# Minibinder substitutions against a Fur family regulator from Phycicoccus

## Sequences and site

The target is a Fur family ferric uptake transcriptional regulator from Phycicoccus, possibly shown here as a single domain. Proteins of this family are typically metal-responsive regulators that bind DNA. The binder is a 93-residue minibinder.

Target sequence: MNPAVGYLTHLADQEGVTPIHNHEPSFWLRARLVDLHSRWNTGRMLTCRHVLTQPGGVFITALWLPEVMVCTSCAVDALRLPAAADLTCDRCSAPDPKTRAVAVDEQGVIVTFGLCPDCYRREMPA

Starting minibinder sequence: NELSFKLIYDKEKRRVYIYDGEKVVFEKSDVDDSENGYNEVIIEFYEFLLYEEDEEEDDDGPELYRYEREGNTVKLYNPKNPKSIKVFIEVLQ

Here is the predicted structure of the unmutated complex.
Amino acid sequence: MNPAVGYLTHLADQEGVTPIHNHEPSFWLRARLVDLHSRWNTGRMLTCRHVLTQPGGVFITALWLPEVMVCTSCAVDALRLPAAADLTCDRCSAPDPKTRAVAVDEQGVIVTFGLCPDCYRREMPA
Amino acid sequence: NELSFKLIYDKEKRRVYIYDGEKVVFEKSDVDDSENGYNEVIIEFYEFLLYEEDEEEDDDGPELYRYEREGNTVKLYNPKNPKSIKVFIEVLQ
């Protein structure tokens, strides 16, 4: 089992983050993932020390901070948003108090983002 | 402010030495001959260099690092710290 997939189950149980599993990503999400891979391949990420020292670790990035990659222990503080920004949908940029956290596994890296209800419905499989 | 150093790994002793010119300024034993092993020493050395100016007060989350490799040289700095020291470490075979 991919360690990132195992941690997604933990996030769903403990943090209320909804995993997105086993589906072809939407055009929007594919574009975001392509951008992330470009950043990863350039090697200019801002990381915690644990990313640099722990082989095989589970690492997390967020679509609201795509230049940052951290380990699971550092994620809460490193990826923290102000309350108002935390309620802004990452897909449509609209503020929505019902915005919810979702996450995907992308080649062993957890990618998290917030979706308003309308965008959530569009990204989740039927 | 930029500082430059050399890192040498002694396979027989499994020990890393970091040099400023010809003077050893940092060392660590029981280091694996691997990129991750070297990174652990480099991070510890960087934190050692910041020791005297670092206060535990007003720490706004975990220290974040930009790590860049240019040939055999590792460049390490923290762009979120305005007093950040840029450290260049040439890793020698």
């Amino acid at each position: 089992m991919n360690p990132a997939v195992g941690y997604l189950t933990h996030l769903a149980d403990q943090e209320g983050v909804t995993p997105i599993h086993n589906h072809e990503p939407s055009f929007w999400l594919r574009a975001r993932l392509v951008d992330l891979h470009s950043r990863w391949n350039t090697g200019r990420m801002l990381t915690c020390r644990h990313v640099l020292t722990q082989p095989g670790g589970v690492f997390i990035t967020a679509l609201w901070l795509p230049e940052v990659m951290v380990c699971t222990s550092c994620a809460v503080d490193a990826l923290r948003l102000p309350a108002a920004a935390d309620l802004t949908c990452d897909r449509c940029s609209a503020p929505d108090p019902k915005t919810r956290a979702v996450a995907v596994d992308e080649q062993g890296v957890i990618v998290t983002f917030g979706l308003c209800p309308d965008c959530y419905r569009r990204e989740m499989p039927a | 402010n930029e500082l430059s150093f050399k890192l040498i790994y002694d396979k027989e002793k499994r020990r890393v030495y970091i040099y400023d010119g010809e003077k050893v300024v940092f060392e660590k034993s029981d280091v694996d001959d691997s990129e991750n092993g070297y990174n652990e020493v480099i991070i510890e050395f960087y934190e050692f260099l910041l020791y005297e100016e670092d206060e535990e007060e007003d720490d706004d989350g975990p220290e974040l690092y930009r790590y860049e490799r240019e040939g055999n040289t590792v460049k390490l700095y923290n762009p979120k710290n305005p007093k950040s020291i840029k450290v260049f470490i040439e890793v020698l075979q």

Structures and outcomes alike are computed, not measured: they are plausible predictions from a structural model that no experiment has checked.

The target site combines helix residues R49, L52, T53, C74, D77 and A78 with loop residues G43, R44, M45, L46, T47, C48, P55, V68 and V70. Its chemistry is mixed. R44 and R49 are positively charged and D77 is negatively charged, while L46, L52, V68, V70 and A78 offer nonpolar surface. The model does not place the starting minibinder reliably, so no contacts can be assigned to it.

Each candidate below is built on the template, meaning the design with the best prediction so far. Its substitutions are carried forward only if it becomes the new template.

## Candidate 1: Y67N

Y67 lies in the binder's fourth strand. With no reliable placement for the starting design, the contacts of this tyrosine are unknown. The substitution exchanges a large aromatic side chain for a small polar one.

For the mutant Y67N, the predicted classification is strongly affinity-enhancing, and the candidate becomes the template. The model now finds a dependable placement, in which N67 rests against the target's L52. The broad aromatic ring may suit this position poorly, but without earlier contacts to compare, that remains a guess.

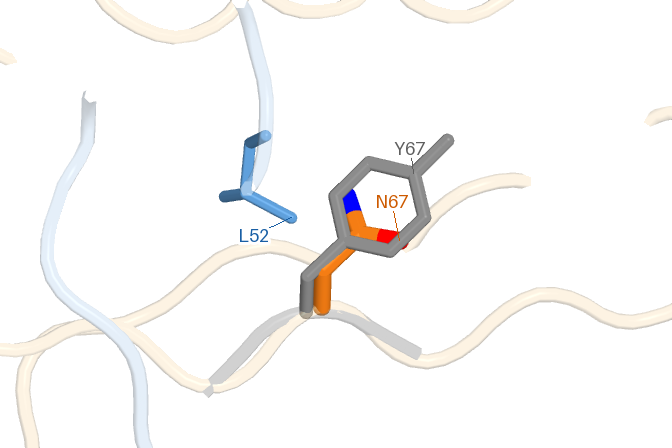
Close-up of Y67N, with the old side chain in gray, the new one in orange and the target's L52 in blue. Throughout, dashed lines are the polar contacts of just the one model drawn; only those that persist from model to model count as bonds in the text.

## Candidate 2: E47I

E47 sits on the binder's first helix, where its negative charge forms a salt bridge with the target's R49. Isoleucine is nonpolar and carries no charge.

It seems that E47I, when placed in the template, is unfavorable to predicted binding, and the template stays as it was. I47 makes only slight contact with R49. The likely reason is the lost charge pairing, which a nonpolar side chain cannot replace.

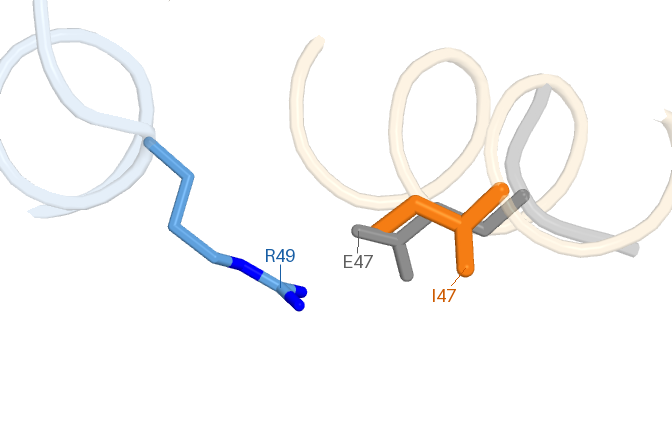
Close-up of E47I beside the target's R49.

## Candidate 3: N39W

N39, also on the first helix, contacts the target's L52 in two ways: its side chain hydrogen-bonds to the backbone of L52 and also lies against that residue. Tryptophan is much larger and mostly nonpolar.

Per the model, binding after N39W moves sharply downward relative to the template, which is retained. W39 still lies against L52, but the hydrogen bond is gone, and the binder's N67 loses its own contact with L52. The bulk of tryptophan probably disturbs the neighboring contacts as well as removing the polar one.

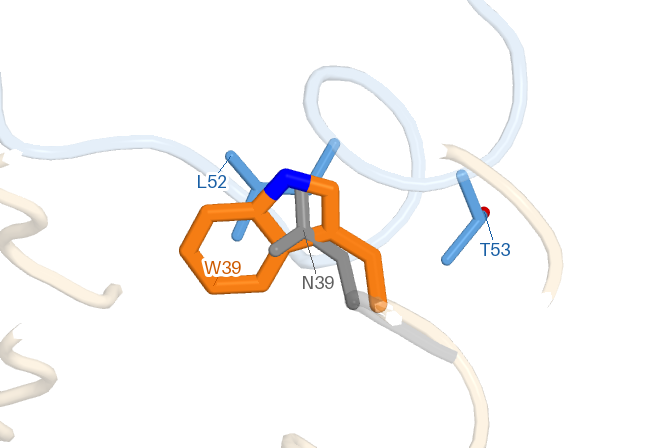
Close-up of N39W near the target's L52 and T53.

## Candidate 4: E47R, D60R and Y65S

Three substitutions are made together. E47 holds the salt bridge with the target's R49. D60, in a loop, has no lasting target contact. Y65, in the same loop, pairs backbone to backbone with the target's T47 through a hydrogen bond, while its side chain rests on R49.

Within the binder, the combined E47R, D60R and Y65S change is predicted to decrease its affinity for the target by a large margin, so the template is kept. No dependable placement remains, and the new residues have no contacts to report. E47R would set a positive charge near R49, where repulsion is expected, but the three effects cannot be separated.

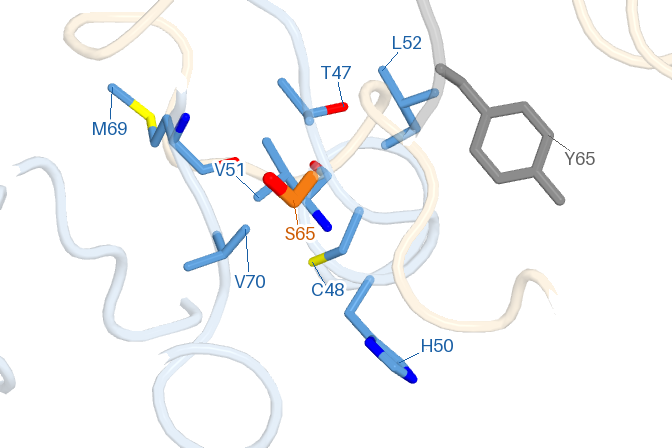
Close-up of Y65S, with the variant laid onto the earlier design's pose, near the target's T47, C48, H50, V51, L52, M69 and V70.

## Candidate 5: N36Y, E55G and E63Q

N36, on the first helix, hydrogen-bonds through its side chain to the backbone of the target's L52 and rests against T53 and P55. E55, in a loop, has no lasting target contact. E63, in the loop before the fourth strand, makes slight contact with T47, C48 and R49.

For the mutant N36Y, E55G and E63Q, the predicted classification is affinity-enhancing, and all three substitutions enter the template. Y36 gives up the hydrogen bond but covers L52, T53, Q54 and P55. G55 still lacks a steady contact, and Q63 keeps the same slight ones. The larger aromatic surface of Y36 may contribute, although the gain belongs to the set and not to any one member.

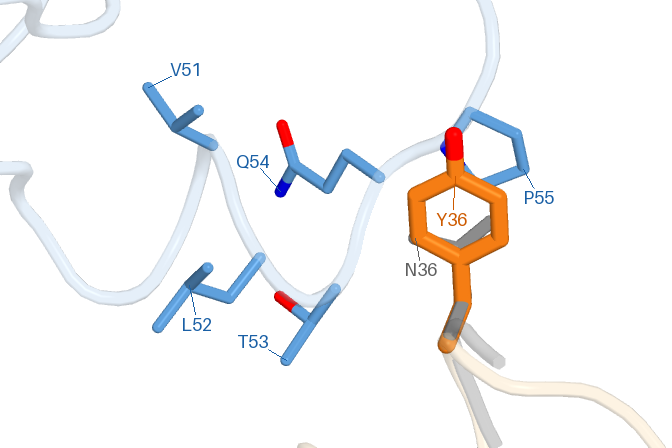
Close-up of N36Y near the target's V51, L52, T53, Q54 and P55.

## Candidate 6: V16A and P62V

V16, in the second strand, has no steady target contact. P62, in the loop before the fourth strand, sits against the target's C74, D77 and A78.

It seems that V16A with P62V, when placed in the template, is roughly inconsequential for predicted binding, and the template does not change. V62 retains C74 and A78 but not D77, and A16 remains without a contact. Elsewhere, the binder's R66 gains contact with the target's R44 while L64 loses C48. Valine, like proline, is compact and nonpolar, which may be why much of this contact persists.

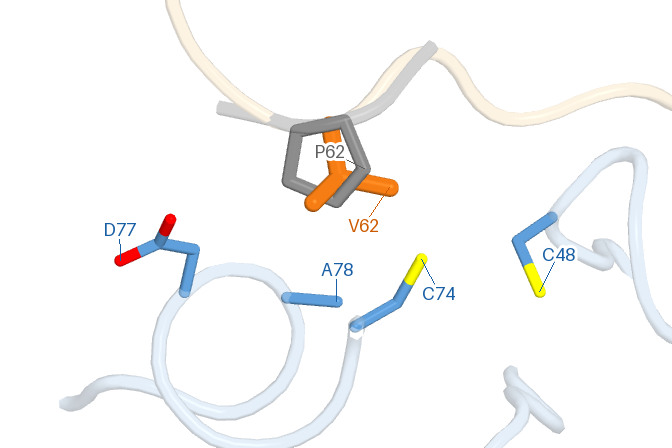
Close-up of P62V near the target's C48, C74, D77 and A78.

## Candidate 7: E47M and L64Q

E47 again supplies the salt bridge with the target's R49. L64, in the loop, places its nonpolar side chain against L46, T47 and C48.

Per the model, binding after E47M and L64Q moves far downward relative to the template, which carries on unchanged. The placement is no longer reliable, so M47 and Q64 cannot be given contacts. One substitution removes a charge opposite R49 and the other puts a polar group in a partly nonpolar setting. Either could matter, and the pair does not show which does.

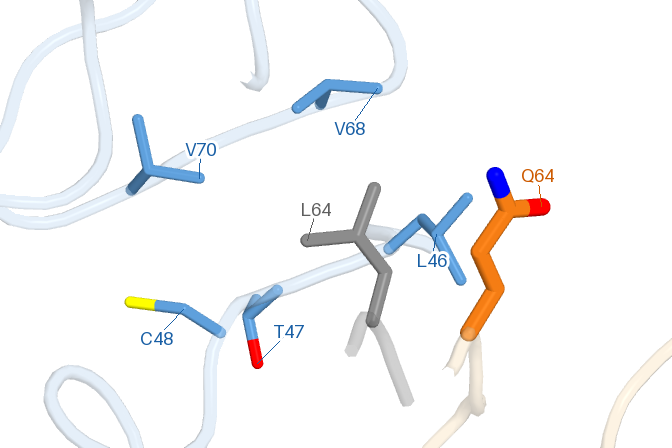
Close-up of L64Q, with the variant laid onto the earlier design's pose, near the target's L46, T47, C48, V68 and V70.

## Candidate 8: E40Q

E40, on the first helix, lies against the target's T53. Glutamine has a similar size and shape but no charge.

Within the binder, the E40Q change is predicted to leave its affinity for the target about the same, and the template stands. Q40 keeps the contact with T53. This suggests that the negative charge at position 40 matters little, since T53 is itself uncharged.

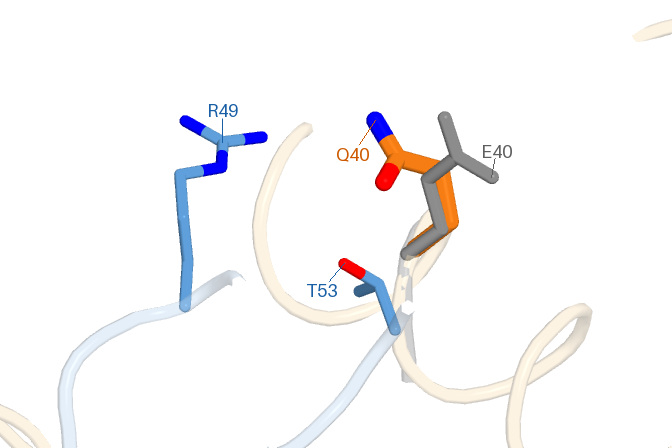
Close-up of E40Q near the target's R49 and T53.

## Candidate 9: E44V and D60Y

E44, on the first helix, makes slight contact with the target's R49. D60, in the loop, has no steady contact.

For the mutant E44V and D60Y, the predicted classification is strongly affinity-reducing, and neither substitution is kept. The model offers no dependable placement for V44 or Y60. Losing a negative charge near R49 may hurt, but the slight contact at E44 does not readily explain so large an effect, and D60Y may share in it.

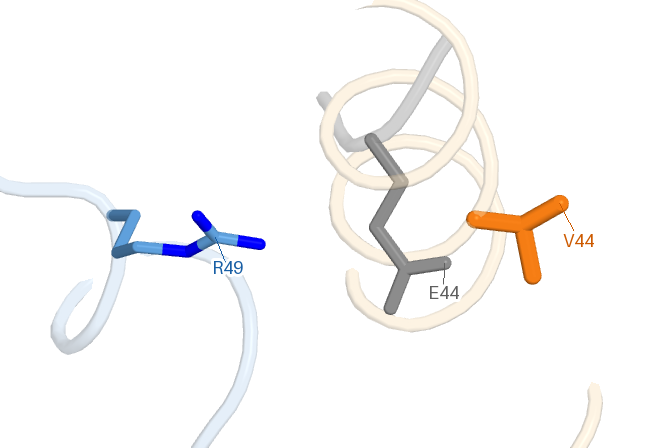
Close-up of E44V, with the variant laid onto the earlier design's pose, near the target's R49.

## Candidate 10: K23E, Y36N and N67I

K23, in the third strand, has no steady target contact. Y36 covers the target's L52, T53, Q54 and P55, and N67 rests against L52.

It seems that K23E, Y36N and N67I together, when placed in the template, are highly unfavorable to predicted binding, and the template is retained. E23 still makes no steady contact, N36 reaches only P55, and I67 stays against L52. The binder's R66 also loses contact with the target's L46. The smaller N36 covers less surface, which may contribute, but the combination hides the share of each substitution.

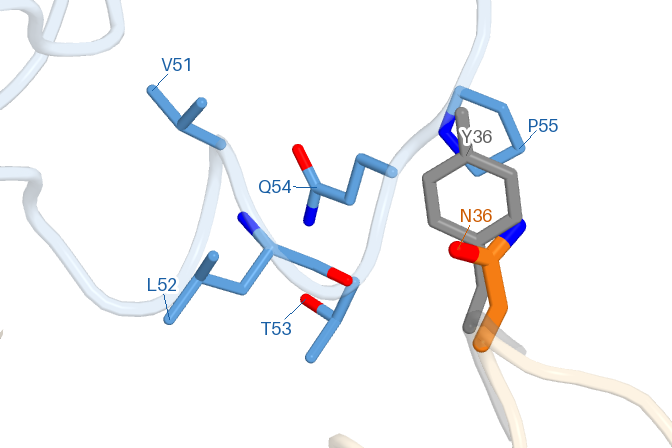
Close-up of Y36N near the target's V51, L52, T53, Q54 and P55.

## Candidate 11: Y36P and N67K

The same two interface positions change again, this time without K23E. In the template, Y36 lies across the target's L52, T53, Q54 and P55, and N67 contacts L52.

Per the model, binding after Y36P and N67K moves upward relative to the template, and both substitutions are carried forward. P36 keeps only T53 and P55, K67 maintains contact with L52, and the binder's R66 gains contact with the target's R44. Lysine's longer, flexible chain may cover L52 while its charged end stays in water. This candidate alone does not separate the effect of K67 from that of P36.

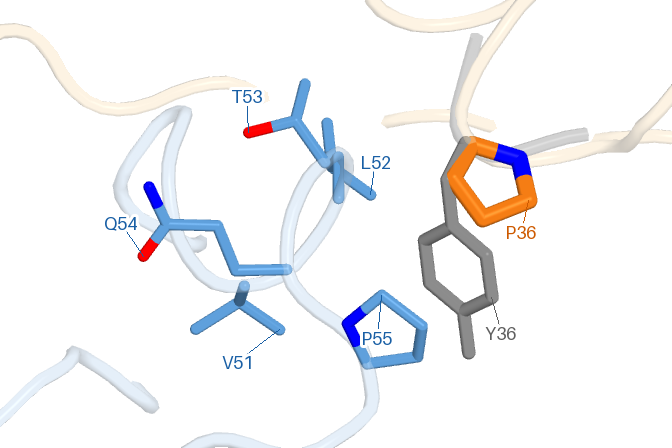
Close-up of Y36P near the target's V51, L52, T53, Q54 and P55.

## Candidate 12: N39W and I42Y

N39 still hydrogen-bonds through its side chain to the backbone of the target's L52 and rests against that residue. I42, nearby on the first helix, has no steady target contact.

Within the binder, the N39W and I42Y change is predicted to decrease its affinity for the target greatly, so the template remains in place. Neither W39 nor Y42 makes a steady contact. Loss of the polar contact at N39 and the added aromatic bulk are plausible causes, though the contribution of I42Y is unknown.

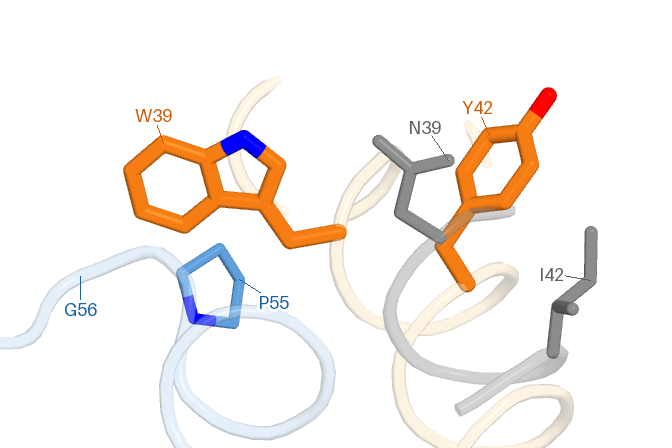
Close-up of N39W and I42Y, with the old binder laid onto the new pose, near the target's P55 and G56.

## Candidate 13: K67N

K67 lies against the target's L52 from the fourth strand. This single substitution restores asparagine while leaving P36 in place.

For the mutant K67N, the predicted classification is affinity-reducing, and K67 stays in the template. N67 still touches L52, but the binder's R66 loses its contact with the target's R44. Here lysine is favored over asparagine on its own account, perhaps because its longer chain covers more surface.

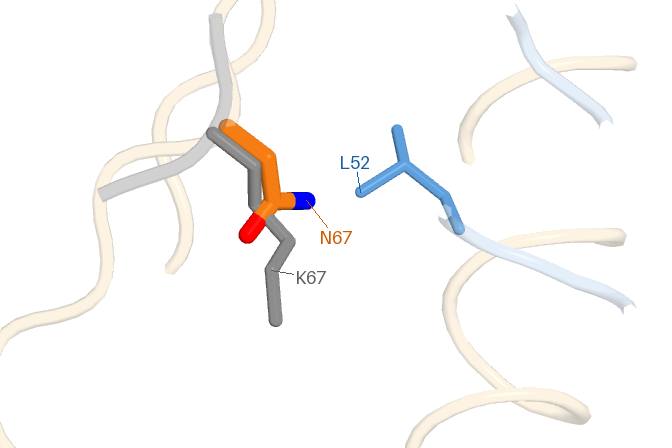
Close-up of K67N near the target's L52.

## Candidate 14: E40L, G61Y and P62Y

E40 rests on the target's T53. In the loop, G61 makes slight contact with D77, while P62 sits against C74, D77 and A78.

It seems that E40L, G61Y and P62Y, when placed together in the template, are unfavorable to predicted binding, and none is retained. L40 keeps T53, and Y62 keeps all three partners of P62, but Y61 has no steady contact. The listed contacts explain little of the decline. Two bulky aromatic rings in a compact loop may be costly.

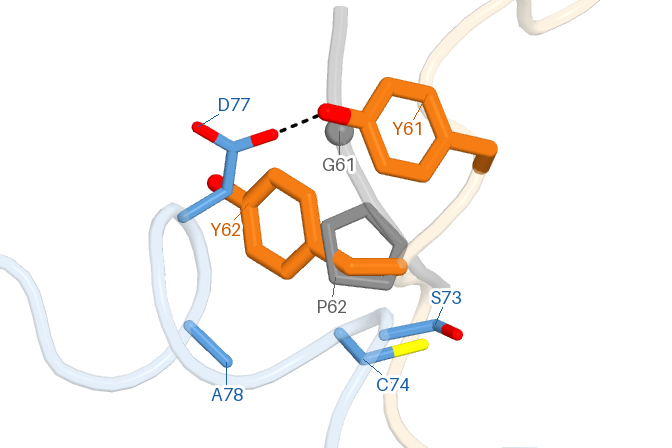
Close-up of P62Y and G61Y near the target's S73, C74, D77 and A78.

## Candidate 15: L64M and P79S

L64 contacts the target's T47, C48 and V68. P79, in a later loop, lies against L46.

Per the model, binding after L64M and P79S moves neither clearly up nor clearly down relative to the template, which is kept. M64 touches L46, T47, C48 and V70, whereas S79 makes only slight contact with L46. The binder's R66 loses its side-chain hydrogen bond to the backbone of the target's R44 and sits close to that residue's like charge. Methionine is also nonpolar and flexible, so its contacts may offset losses elsewhere.

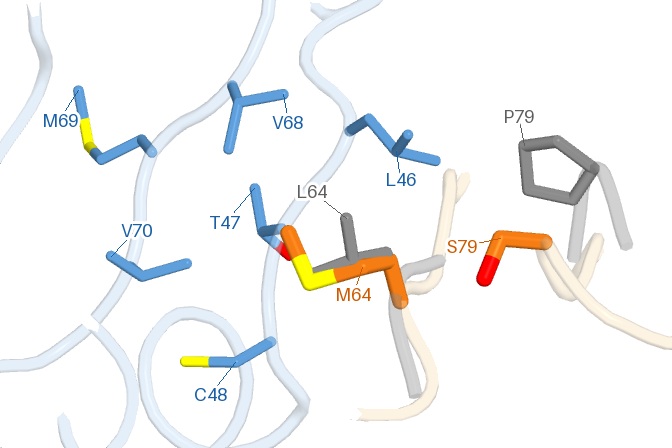
Close-up of L64M and P79S near the target's L46, T47, C48, V68, M69 and V70.

## Candidate 16: E44F, E47K and R66A

E44 makes slight contact with the target's R49, and E47 forms a salt bridge with it. R66, in the fourth strand, hydrogen-bonds through its side chain to the backbone of R44 and lies against R44 and L46.

Within the binder, the E44F, E47K and R66A change is predicted to decrease its affinity for the target by a wide margin, leaving the template unchanged. No reliable placement or new contacts remain. E47K reverses a charge opposite R49, and R66A removes a long polar side chain. Both losses are plausible causes, but they are not isolated.

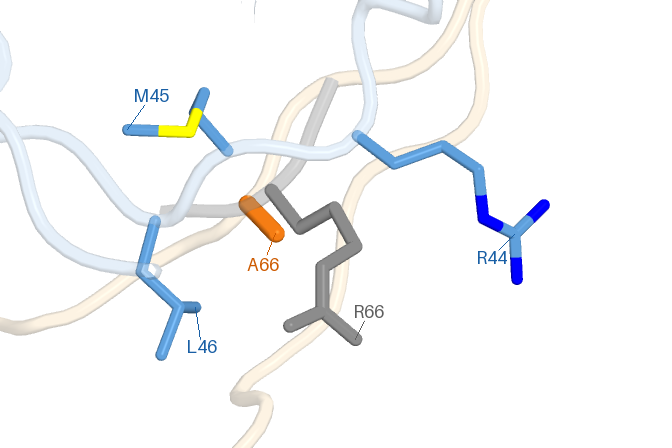
Close-up of R66A, with the variant laid onto the earlier design's pose, near the target's R44, M45 and L46.

## Candidate 17: E40M, L64V and Y65R

E40 rests on the target's T53, and L64 on T47, C48 and V68. Y65 pairs with T47 through a backbone-to-backbone hydrogen bond, and its side chain lies against R49.

For the mutant E40M, L64V and Y65R, the predicted classification is strongly affinity-reducing, and the template is again retained. The model gives no dependable placement for the new residues. Y65R brings a positive charge toward the positively charged R49, a likely source of repulsion, though the other two substitutions may also contribute.

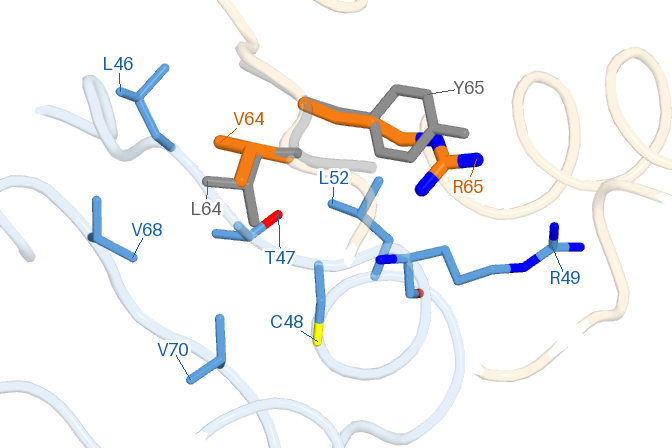
Close-up of Y65R and L64V near the target's L46, T47, C48, R49, L52, V68 and V70.

## Final design

The best prediction overall belongs to candidate 11. Relative to the starting minibinder, it carries N36P, E55G, E63Q and Y67K, and its predicted binding is far better.

Final minibinder sequence: NELSFKLIYDKEKRRVYIYDGEKVVFEKSDVDDSEPGYNEVIIEFYEFLLYEEDGEEDDDGPQLYRKEREGNTVKLYNPKNPKSIKVFIEVLQ

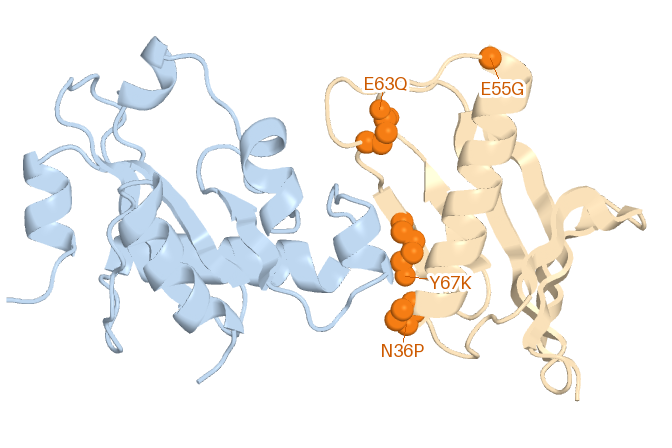
The whole final complex, with the target in pale blue, the binder in pale orange and the side chains that differ from the start as orange spheres.

## What this target wants from a binder

The predictions favor a negative charge at binder position 47, facing the target's R49. Isoleucine is unfavorable there on its own, and arginine, methionine and lysine all appear in combinations with large predicted losses. E68 forms a similar salt bridge with R44, but no candidate tests it.

Position 39 favors a compact polar side chain that can hydrogen-bond to the backbone of L52. Tryptophan is strongly unfavorable there, both alone and alongside I42Y. Position 67 favors lysine over asparagine, as the single reversal shows. Tyrosine is worse than asparagine in the starting design, and isoleucine appears only in an unfavorable combination.

Position 36 is less settled. Tyrosine and then proline arrive in improved sets, but neither is tested alone. At position 40, contact with T53 seems to matter more than charge, since glutamine performs about as well as glutamate.

In the loop, position 64 suits a nonpolar side chain: leucine is retained, and methionine is tolerated alongside P79S. Valine and glutamine occur only in strongly unfavorable combinations. Position 62 accepts proline, and valine alongside V16A, while tyrosine there belongs to a poorer set. Y65 and R66 make several contacts in the final model, and every combination that replaces either one is strongly unfavorable, although neither is tested alone.

Overall, the predictions favor keeping negative charge opposite R49, a small polar group at L52 and nonpolar contact near T47 and C48. They advise against placing positive charge near R49 or a bulky aromatic side chain at position 39.